Target, a phage tail protein (possibly just one domain of it): MAQSTILAAGVTAATSTDIDINNSQTVNVGIFGADGARLPRNVSFLIVMDTPDAPIPIAQIGLMSPVINLSGPGTFRVIRPAYTGAAFGVFLDGHG

Starting binder, a nanobody (VHH): QVQLVESGGGSVQAGGSLRLSCAASGNISSFNAVGWFRQAPGKEREGVAALIVFGGKTYYADSVKGRFTVSLDNAKNTVYLQMNSLKPEDTALYYCAARSSVLVSPRLRPSRYDYWGQGTQVTVSA

In silico complex, binder last:
């Protein structure tokens, strides 16, 4: 499956579209930006998972960990903080 | 190969109720999402209701919230759409659809769904 953009590149605080993953499915979730650009070391995008109560953070992506493997089951989304620097977005790869 | 077959359509007066059924040939619990879509003559296909198989959370178009209920019976391998308080505007060909892989929102967008039934007609008279 091809890569999908779930959060457009930017520097403003934003939340990605939801990602619904069923049992035994996995995807890669990562940041992308212009060639040669680097996310500042102190900036991380937070990955949250829905619970019966409030969503909880389960992982982060950034300069040191630009892509992670995300396994279901669950509903997830990525939260970008506001920051200054090169614009970065979030992609999703490995549909099923 | 998965096949989806809708049934339960028909004619009803405004204010009435119908229950649509969607029988699947494959194991429906292995899908990420199942949904109901509709298309009136001369209009584009639109999402009506979706159910995320893990956890059972449901999503509805604003035009049907409070009136329609989507549900899944794993034992019968069947998805239902209970339609109450029907209006003439609900007249359309109704399709069952399923998503086999990871679902990225919007959950009611037809292009997100891989498998489709052939549809069942619902006609609501004033």
């Amino acid at each position: 499956m091809a890569q999908s953009t779930i959060l457009a590149a930017g520097v403003t605080a934003a939340t990605s579209t939801d990602i619904d993953i069923n049992n035994s499915q996995t995807v890669n979730v990562g940041i992308f930006g212009a060639d040669g650009a680097r996310l500042p070391r102190n900036v991380s995008f937070l990955i949250v998972m829905d619970t019966p109560d409030a969503p909880i953070p389960i992982a982060q992506i950034g300069l040191m960990s630009p892509v992670i493997n995300l396994s279901g089951p669950g509903t997830f989304r990525v939260i970008r903080p506001a920051y200054t620097g090169a614009a970065f977005g979030v992609f999703l790869d490995g549909h099923g | 190969q998965v096949q989806l077959v809708e049934s339960g359509g028909g004619s009803v007066q405004a204010g009435g109720s119908l229950r649509l059924s969607c029988a699947a040939s494959g194991n429906i619990s292995s899908f990420n999402a199942v949904g109901w879509f509709r298309q009136a003559p001369g209009k584009e296909r639109e999402g009506v209701a979706a159910l995320i198989v893990f956890g059972g959370k449901t999503y509805y178009a604003d035009s049907v919230k409070g009136r329609f209920t989507v549900s899944l019976d794993n034992a019968k391998n069947t998805v239902y759409l209970q339609m109450n308080s029907l209006k003439p505007e609900d007249t359309a060909l109704y399709y069952c659809a399923a998503r086999s892989s990871v679902l990225v929102s919007p959950r009611l967008r037809p292009s997100r769904y891989d498998y489709w039934g052939q549809g069942t007609q619902v006609t609501v008279s004033a």

The site was a patch of target strands and loops centred on T17 to Q25. The binder's CDR3 lay alongside it, with L103 and S105 making backbone-to-backbone hydrogen bonds to target D20 and D18, while CDR1 reached target N22 and CDR2 reached target P73.

All structures and binding outcomes here are computer predictions, not measurements. Residues are numbered sequentially along each chain, with no antibody scheme.

## Round 1: position 107

Changing R to W at position 107, in CDR3, gave a large predicted loss. The arginine had packed on target D18 and formed salt bridges with D18 and D20. The variant could not be placed reliably, probably because a bulky, neutral ring cannot balance those acidic side chains.

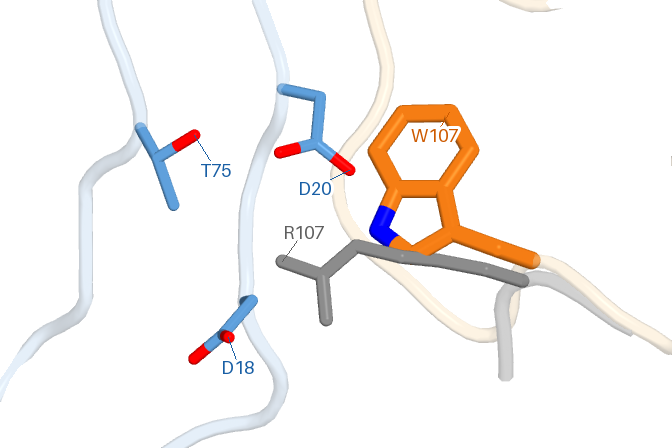
R to W at position 107, laid onto the earlier pose near target D18, D20 and T75, with the old side chain gray, the new one orange and the target blue. Each close-up shows one of several predicted models, with close polar atoms joined by dashes; the text goes by what most predictions agree on, which may be fewer bonds.

## Round 2: position 105

With S to G at position 105, predicted affinity fell. This CDR3 serine had paired its backbone with that of target D18, and the glycine version had no dependable pose. Glycine can make the same bond, so its extra flexibility may have been the cost.

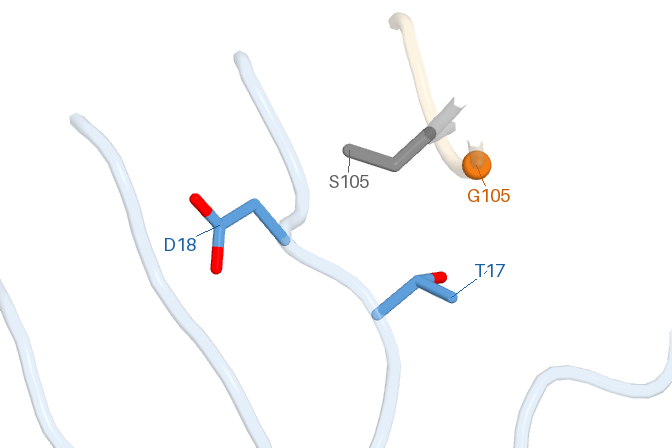
S to G at position 105, with target T17 and D18.

## Round 3: position 102

V to L at position 102 sent predicted affinity sharply down. The CDR3 valine had packed against target I21 and V27, whereas the leucine variant's placement was uncertain. Both residues are hydrophobic, which suggests that the longer side chain did not fit.

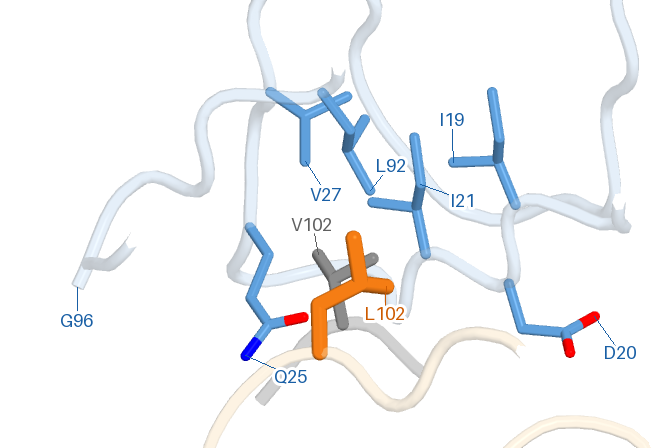
V to L at position 102, with target residues including I21, Q25 and V27.

## Round 4: position 103

The edit L to I at position 103, also in CDR3, produced a predicted loss. Leucine had been bonded to target D20 through the backbone, and no trustworthy pose emerged with isoleucine. Branching closer to the main chain may have disturbed the loop's shape.

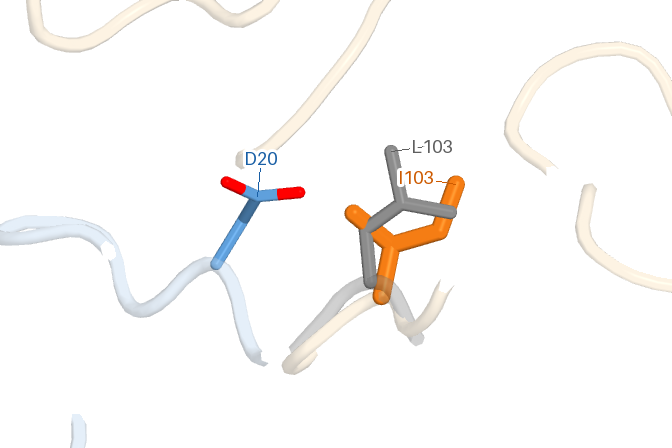
L to I at position 103, with target D20.

## Round 5: position 105

Predicted affinity dropped steeply with S to P at position 105. Where serine had bonded to the target D18 backbone, the variant offered no clear binding arrangement. Proline lacks a backbone NH and restricts the chain, and either could spoil this strand-like pairing.

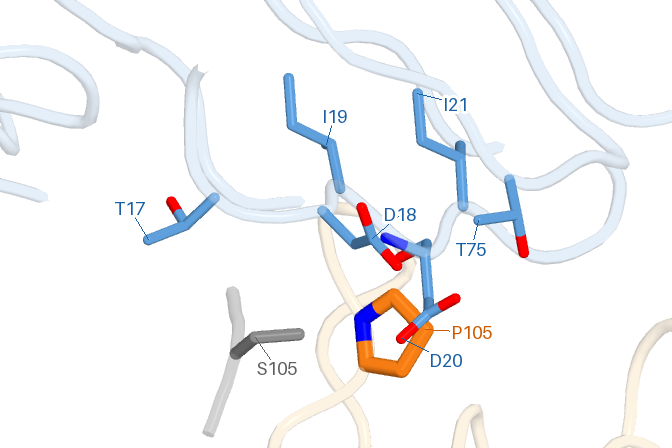
S to P at position 105, laid onto the earlier pose near target T17 to I21 and T75.

## Round 6: position 103

A large predicted loss followed L to D at position 103. The model could no longer settle on a pose. Because this position paired with the backbone of target D20, the edit probably brought a negative charge too close to an already acidic stretch.

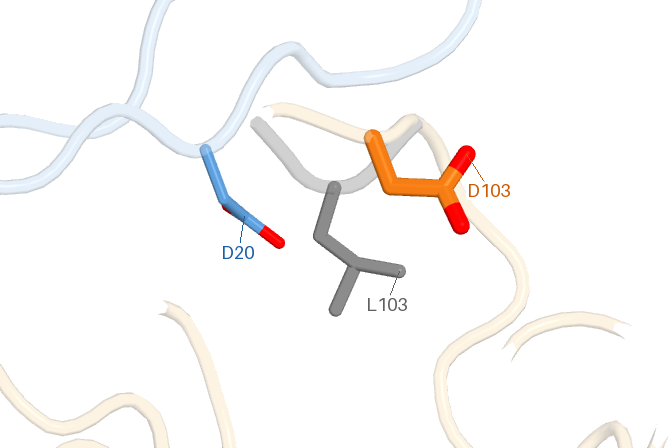
L to D at position 103, with target D20.

## Round 7: position 112

R to K at position 112 left predicted affinity about level. Neither side chain at this CDR3 position made a lasting contact with the target, and the charge was conserved. The starting design remained the running best.

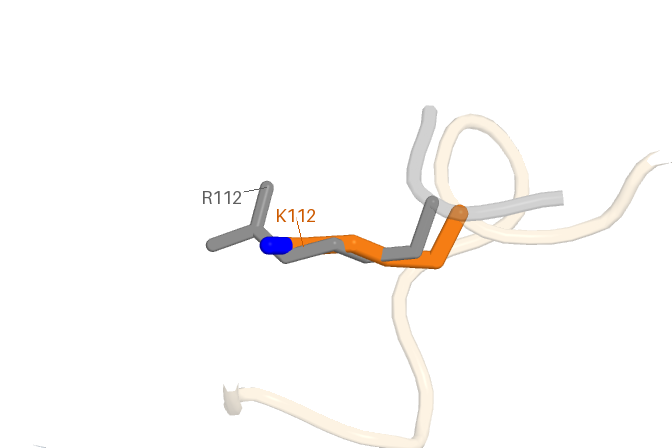
R to K at position 112, with no target residue near enough to show.

## Round 8: position 53

Swapping V to T at position 53, in CDR2, made no real difference to predicted affinity. Both residues only grazed target N22. Binder S30 gained a backbone hydrogen bond to N22, while binder N32 stopped packing on target D20. The edit was not kept.

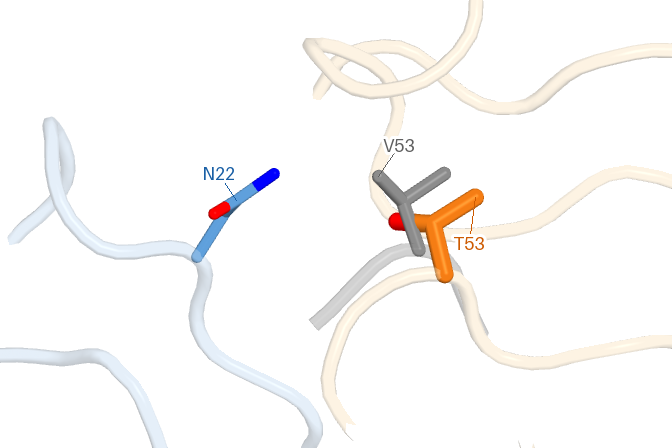
V to T at position 53, with target N22.

## Round 9: position 107

For R to P at position 107, the predicted loss was large. Arginine's packing and salt bridges at target D18 and D20 gave way to an unresolved pose. Tryptophan and proline differ greatly in shape, so the missing positive charge was the simplest shared explanation.

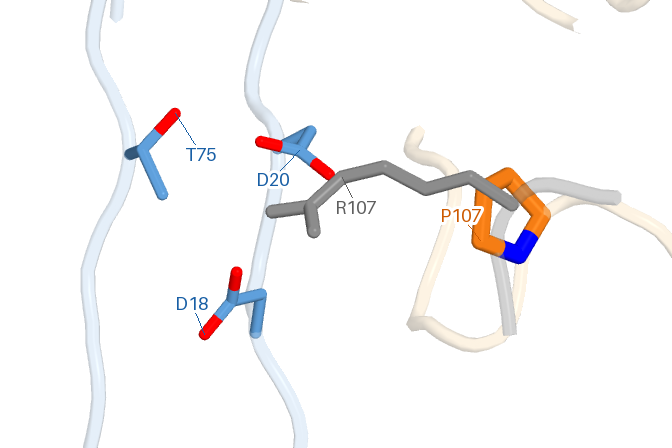
R to P at position 107, with target D18, D20 and T75.

## Round 10: position 100

Predicted affinity rose with S to I at position 100, and this became the running best. Like serine, the CDR3 isoleucine contacted target Q25 only by a backbone hydrogen bond.

The differences lay nearby. Binder S30 and V102 gained backbone hydrogen bonds to target N22 and Q25 respectively, and binder N32 began packing on N22. N32 also lost its bond to Q25, and V102 its packing on target I21. The isoleucine may have helped indirectly, by shaping the loop.

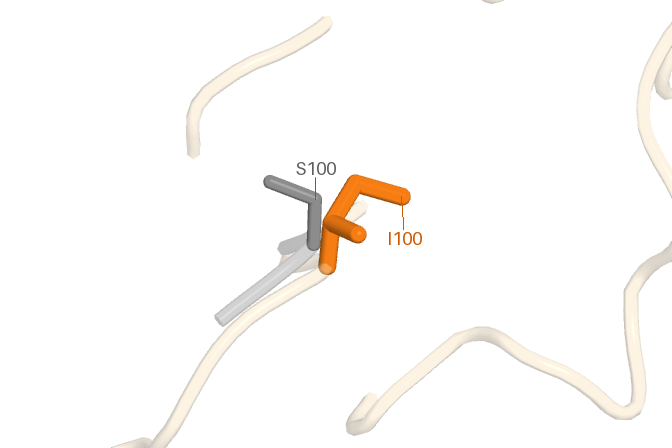
S to I at position 100, with no target residue near enough to show.

## Round 11: position 103

On the new running best, L to I at position 103 again lowered predicted affinity. This time the isoleucine kept the backbone pairing with target D20 and packed on it too. Binder V104 also reached target I19, and binder S105 added a hydrogen bond to the target D18 backbone. These added contacts did not explain the loss, and leucine stayed.

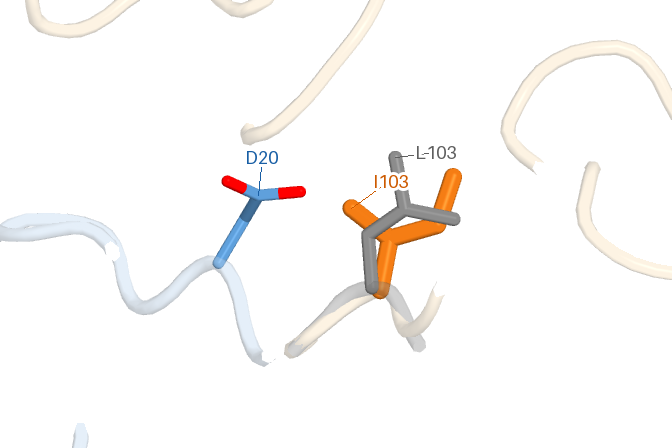
L to I at position 103, beside target D20.

## Round 12: position 32

N to V at position 32, in CDR1, brought a predicted gain and joined I100 in the running best. Asparagine had hydrogen bonded to the target D20 backbone and packed on D20 and N22, whereas valine kept only the D20 packing. Binder V102 picked up target I21 and H95, and binder S30 lost its bond to target N22. A compact nonpolar group may have suited this spot better than an amide, even at the price of a hydrogen bond.

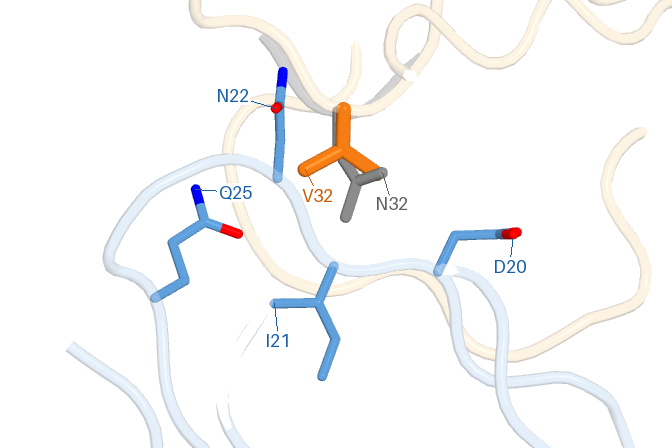
N to V at position 32, with target D20, I21, N22 and Q25.

## Round 13: position 32

Going from V to Y at position 32 cut predicted affinity heavily. Valine had rested against target D20, but the tyrosine variant found no convincing position on the target. The space that accepted asparagine and valine was probably too small for an aromatic ring.

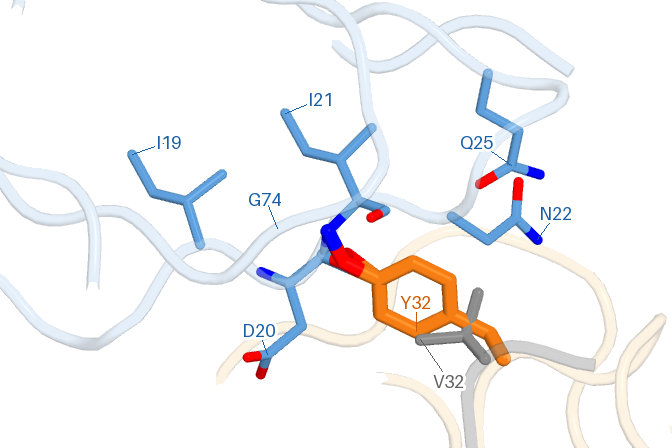
V to Y at position 32, with target I19 to N22, Q25 and G74.

## Round 14: position 104

V to L at position 104 raised predicted affinity and was carried forward with I100 and V32. The CDR3 valine had packed on target I6, and leucine reached both I6 and I19. Binder S105 gained a hydrogen bond to the target D18 backbone, while binder V102 left target H95. Here a longer side chain seemed to cover a hydrophobic patch more fully.

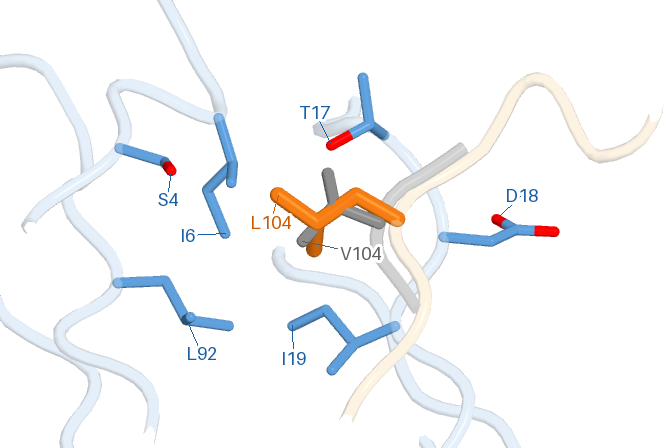
V to L at position 104, with target residues including I6, I19 and L92.

## Round 15: position 53

Repeated on this background, V to T at position 53 gave a predicted loss. Either residue still only brushed target N22, and binder S30 switched its backbone hydrogen bond from target N23 to N22. That shift did not clearly account for the result, but an edit that was neutral earlier now carried a cost.

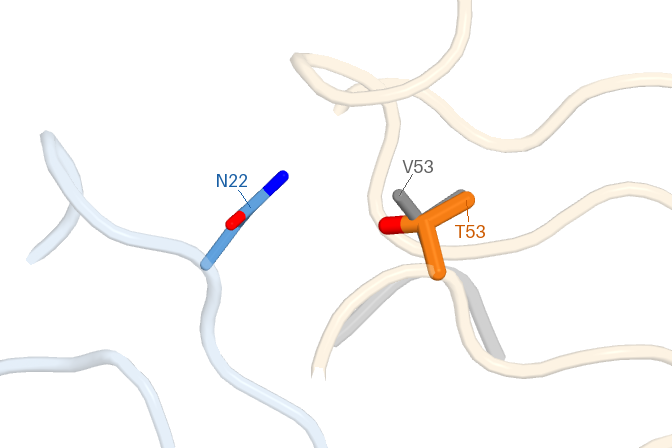
V to T at position 53, beside target N22.

## Round 16: position 102

Predicted affinity held roughly steady with V to P at position 102. Valine had packed on target V27, and proline spread onto I21, Q25 and H95 as well. Binder L104 gained target L92, while binder S30 lost its bond to target N23. Unlike leucine earlier, the compact proline appeared to fit, but its wider packing brought no advantage and valine was retained.

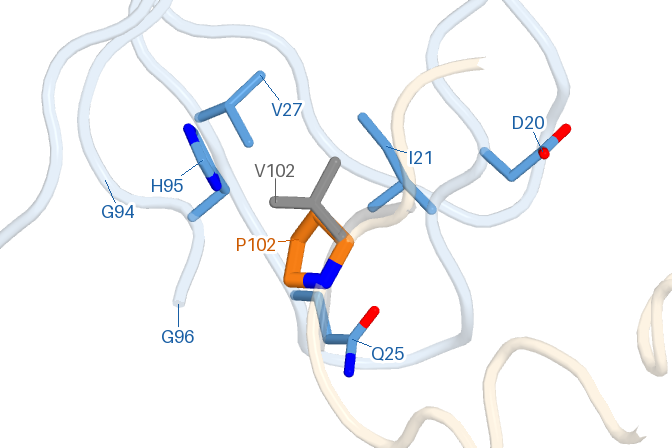
V to P at position 102, with target residues including I21, Q25, V27 and H95.

## Round 17: position 112

Tried again, R to K at position 112 left predicted affinity essentially unchanged. As before, neither residue engaged the target consistently, and the running best kept its arginine.

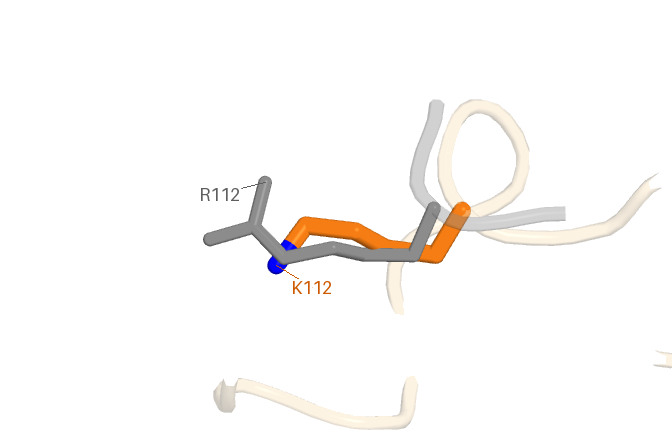
R to K at position 112, with no target residue in range.

## Round 18: position 105

With S to E at position 105, predicted affinity declined. Glutamate preserved serine's hydrogen bonds and packing with target D18, and added packing on target T17. It also put a negative charge near D18, and that repulsion probably outweighed the extra contact.

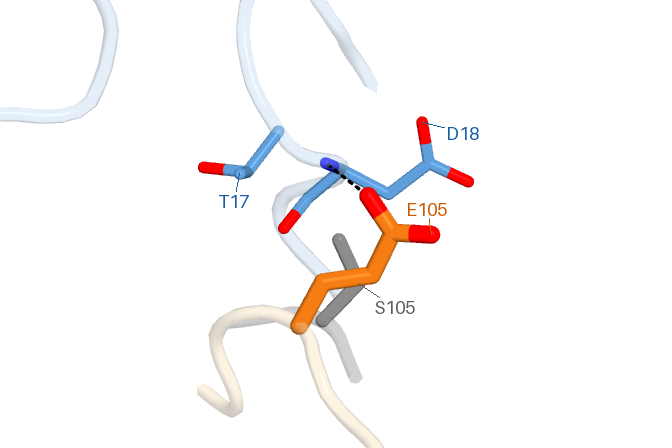
S to E at position 105, with target T17 and D18.

## What the target wants

The best design came from round 14 and combined S to I at position 100, N to V at position 32 and V to L at position 104. It showed a large predicted gain over the start, with a confidently modelled interface.

Final binder: QVQLVESGGGSVQAGGSLRLSCAASGNISSFVAVGWFRQAPGKEREGVAALIVFGGKTYYADSVKGRFTVSLDNAKNTVYLQMNSLKPEDTALYYCAARISVLLSPRLRPSRYDYWGQGTQVTVSA

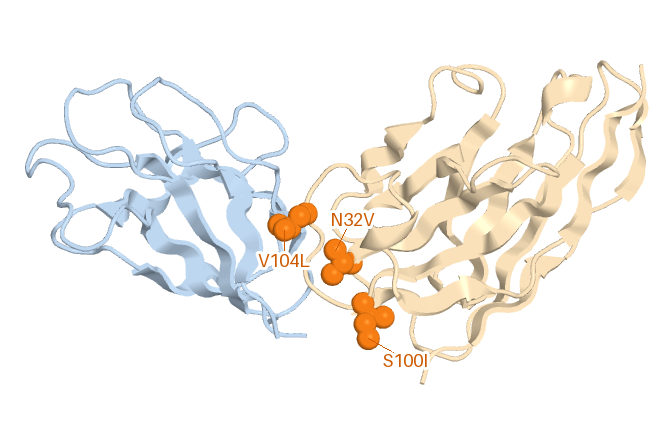
The whole final complex, with the target pale blue, the binder pale orange and the side chains that differ from the start as orange spheres.

The predictions favored a CDR3 that paired its backbone with target D18 and D20, using leucine at binder position 103 and serine at 105, with arginine at 107 to meet both acidic side chains. Hydrophobic size had to match the spot: a compact valine or proline at 102 against target V27, a longer leucine at 104 against target I6 and I19, and a small valine at 32 against target D20. Isoleucine was preferred to serine at 100, apparently indirectly. The CDR1 backbone at target N22 and N23, binder I52 on target D20 and binder F54 on target P73 and G74 completed the interface, though those binder residues were never varied.

The predictions argued against acidic residues at 103 or 105, glycine or proline at 105, isoleucine at 103, threonine at 53 in the improved design, extra bulk at 32 or 102, and giving up the positive charge at 107.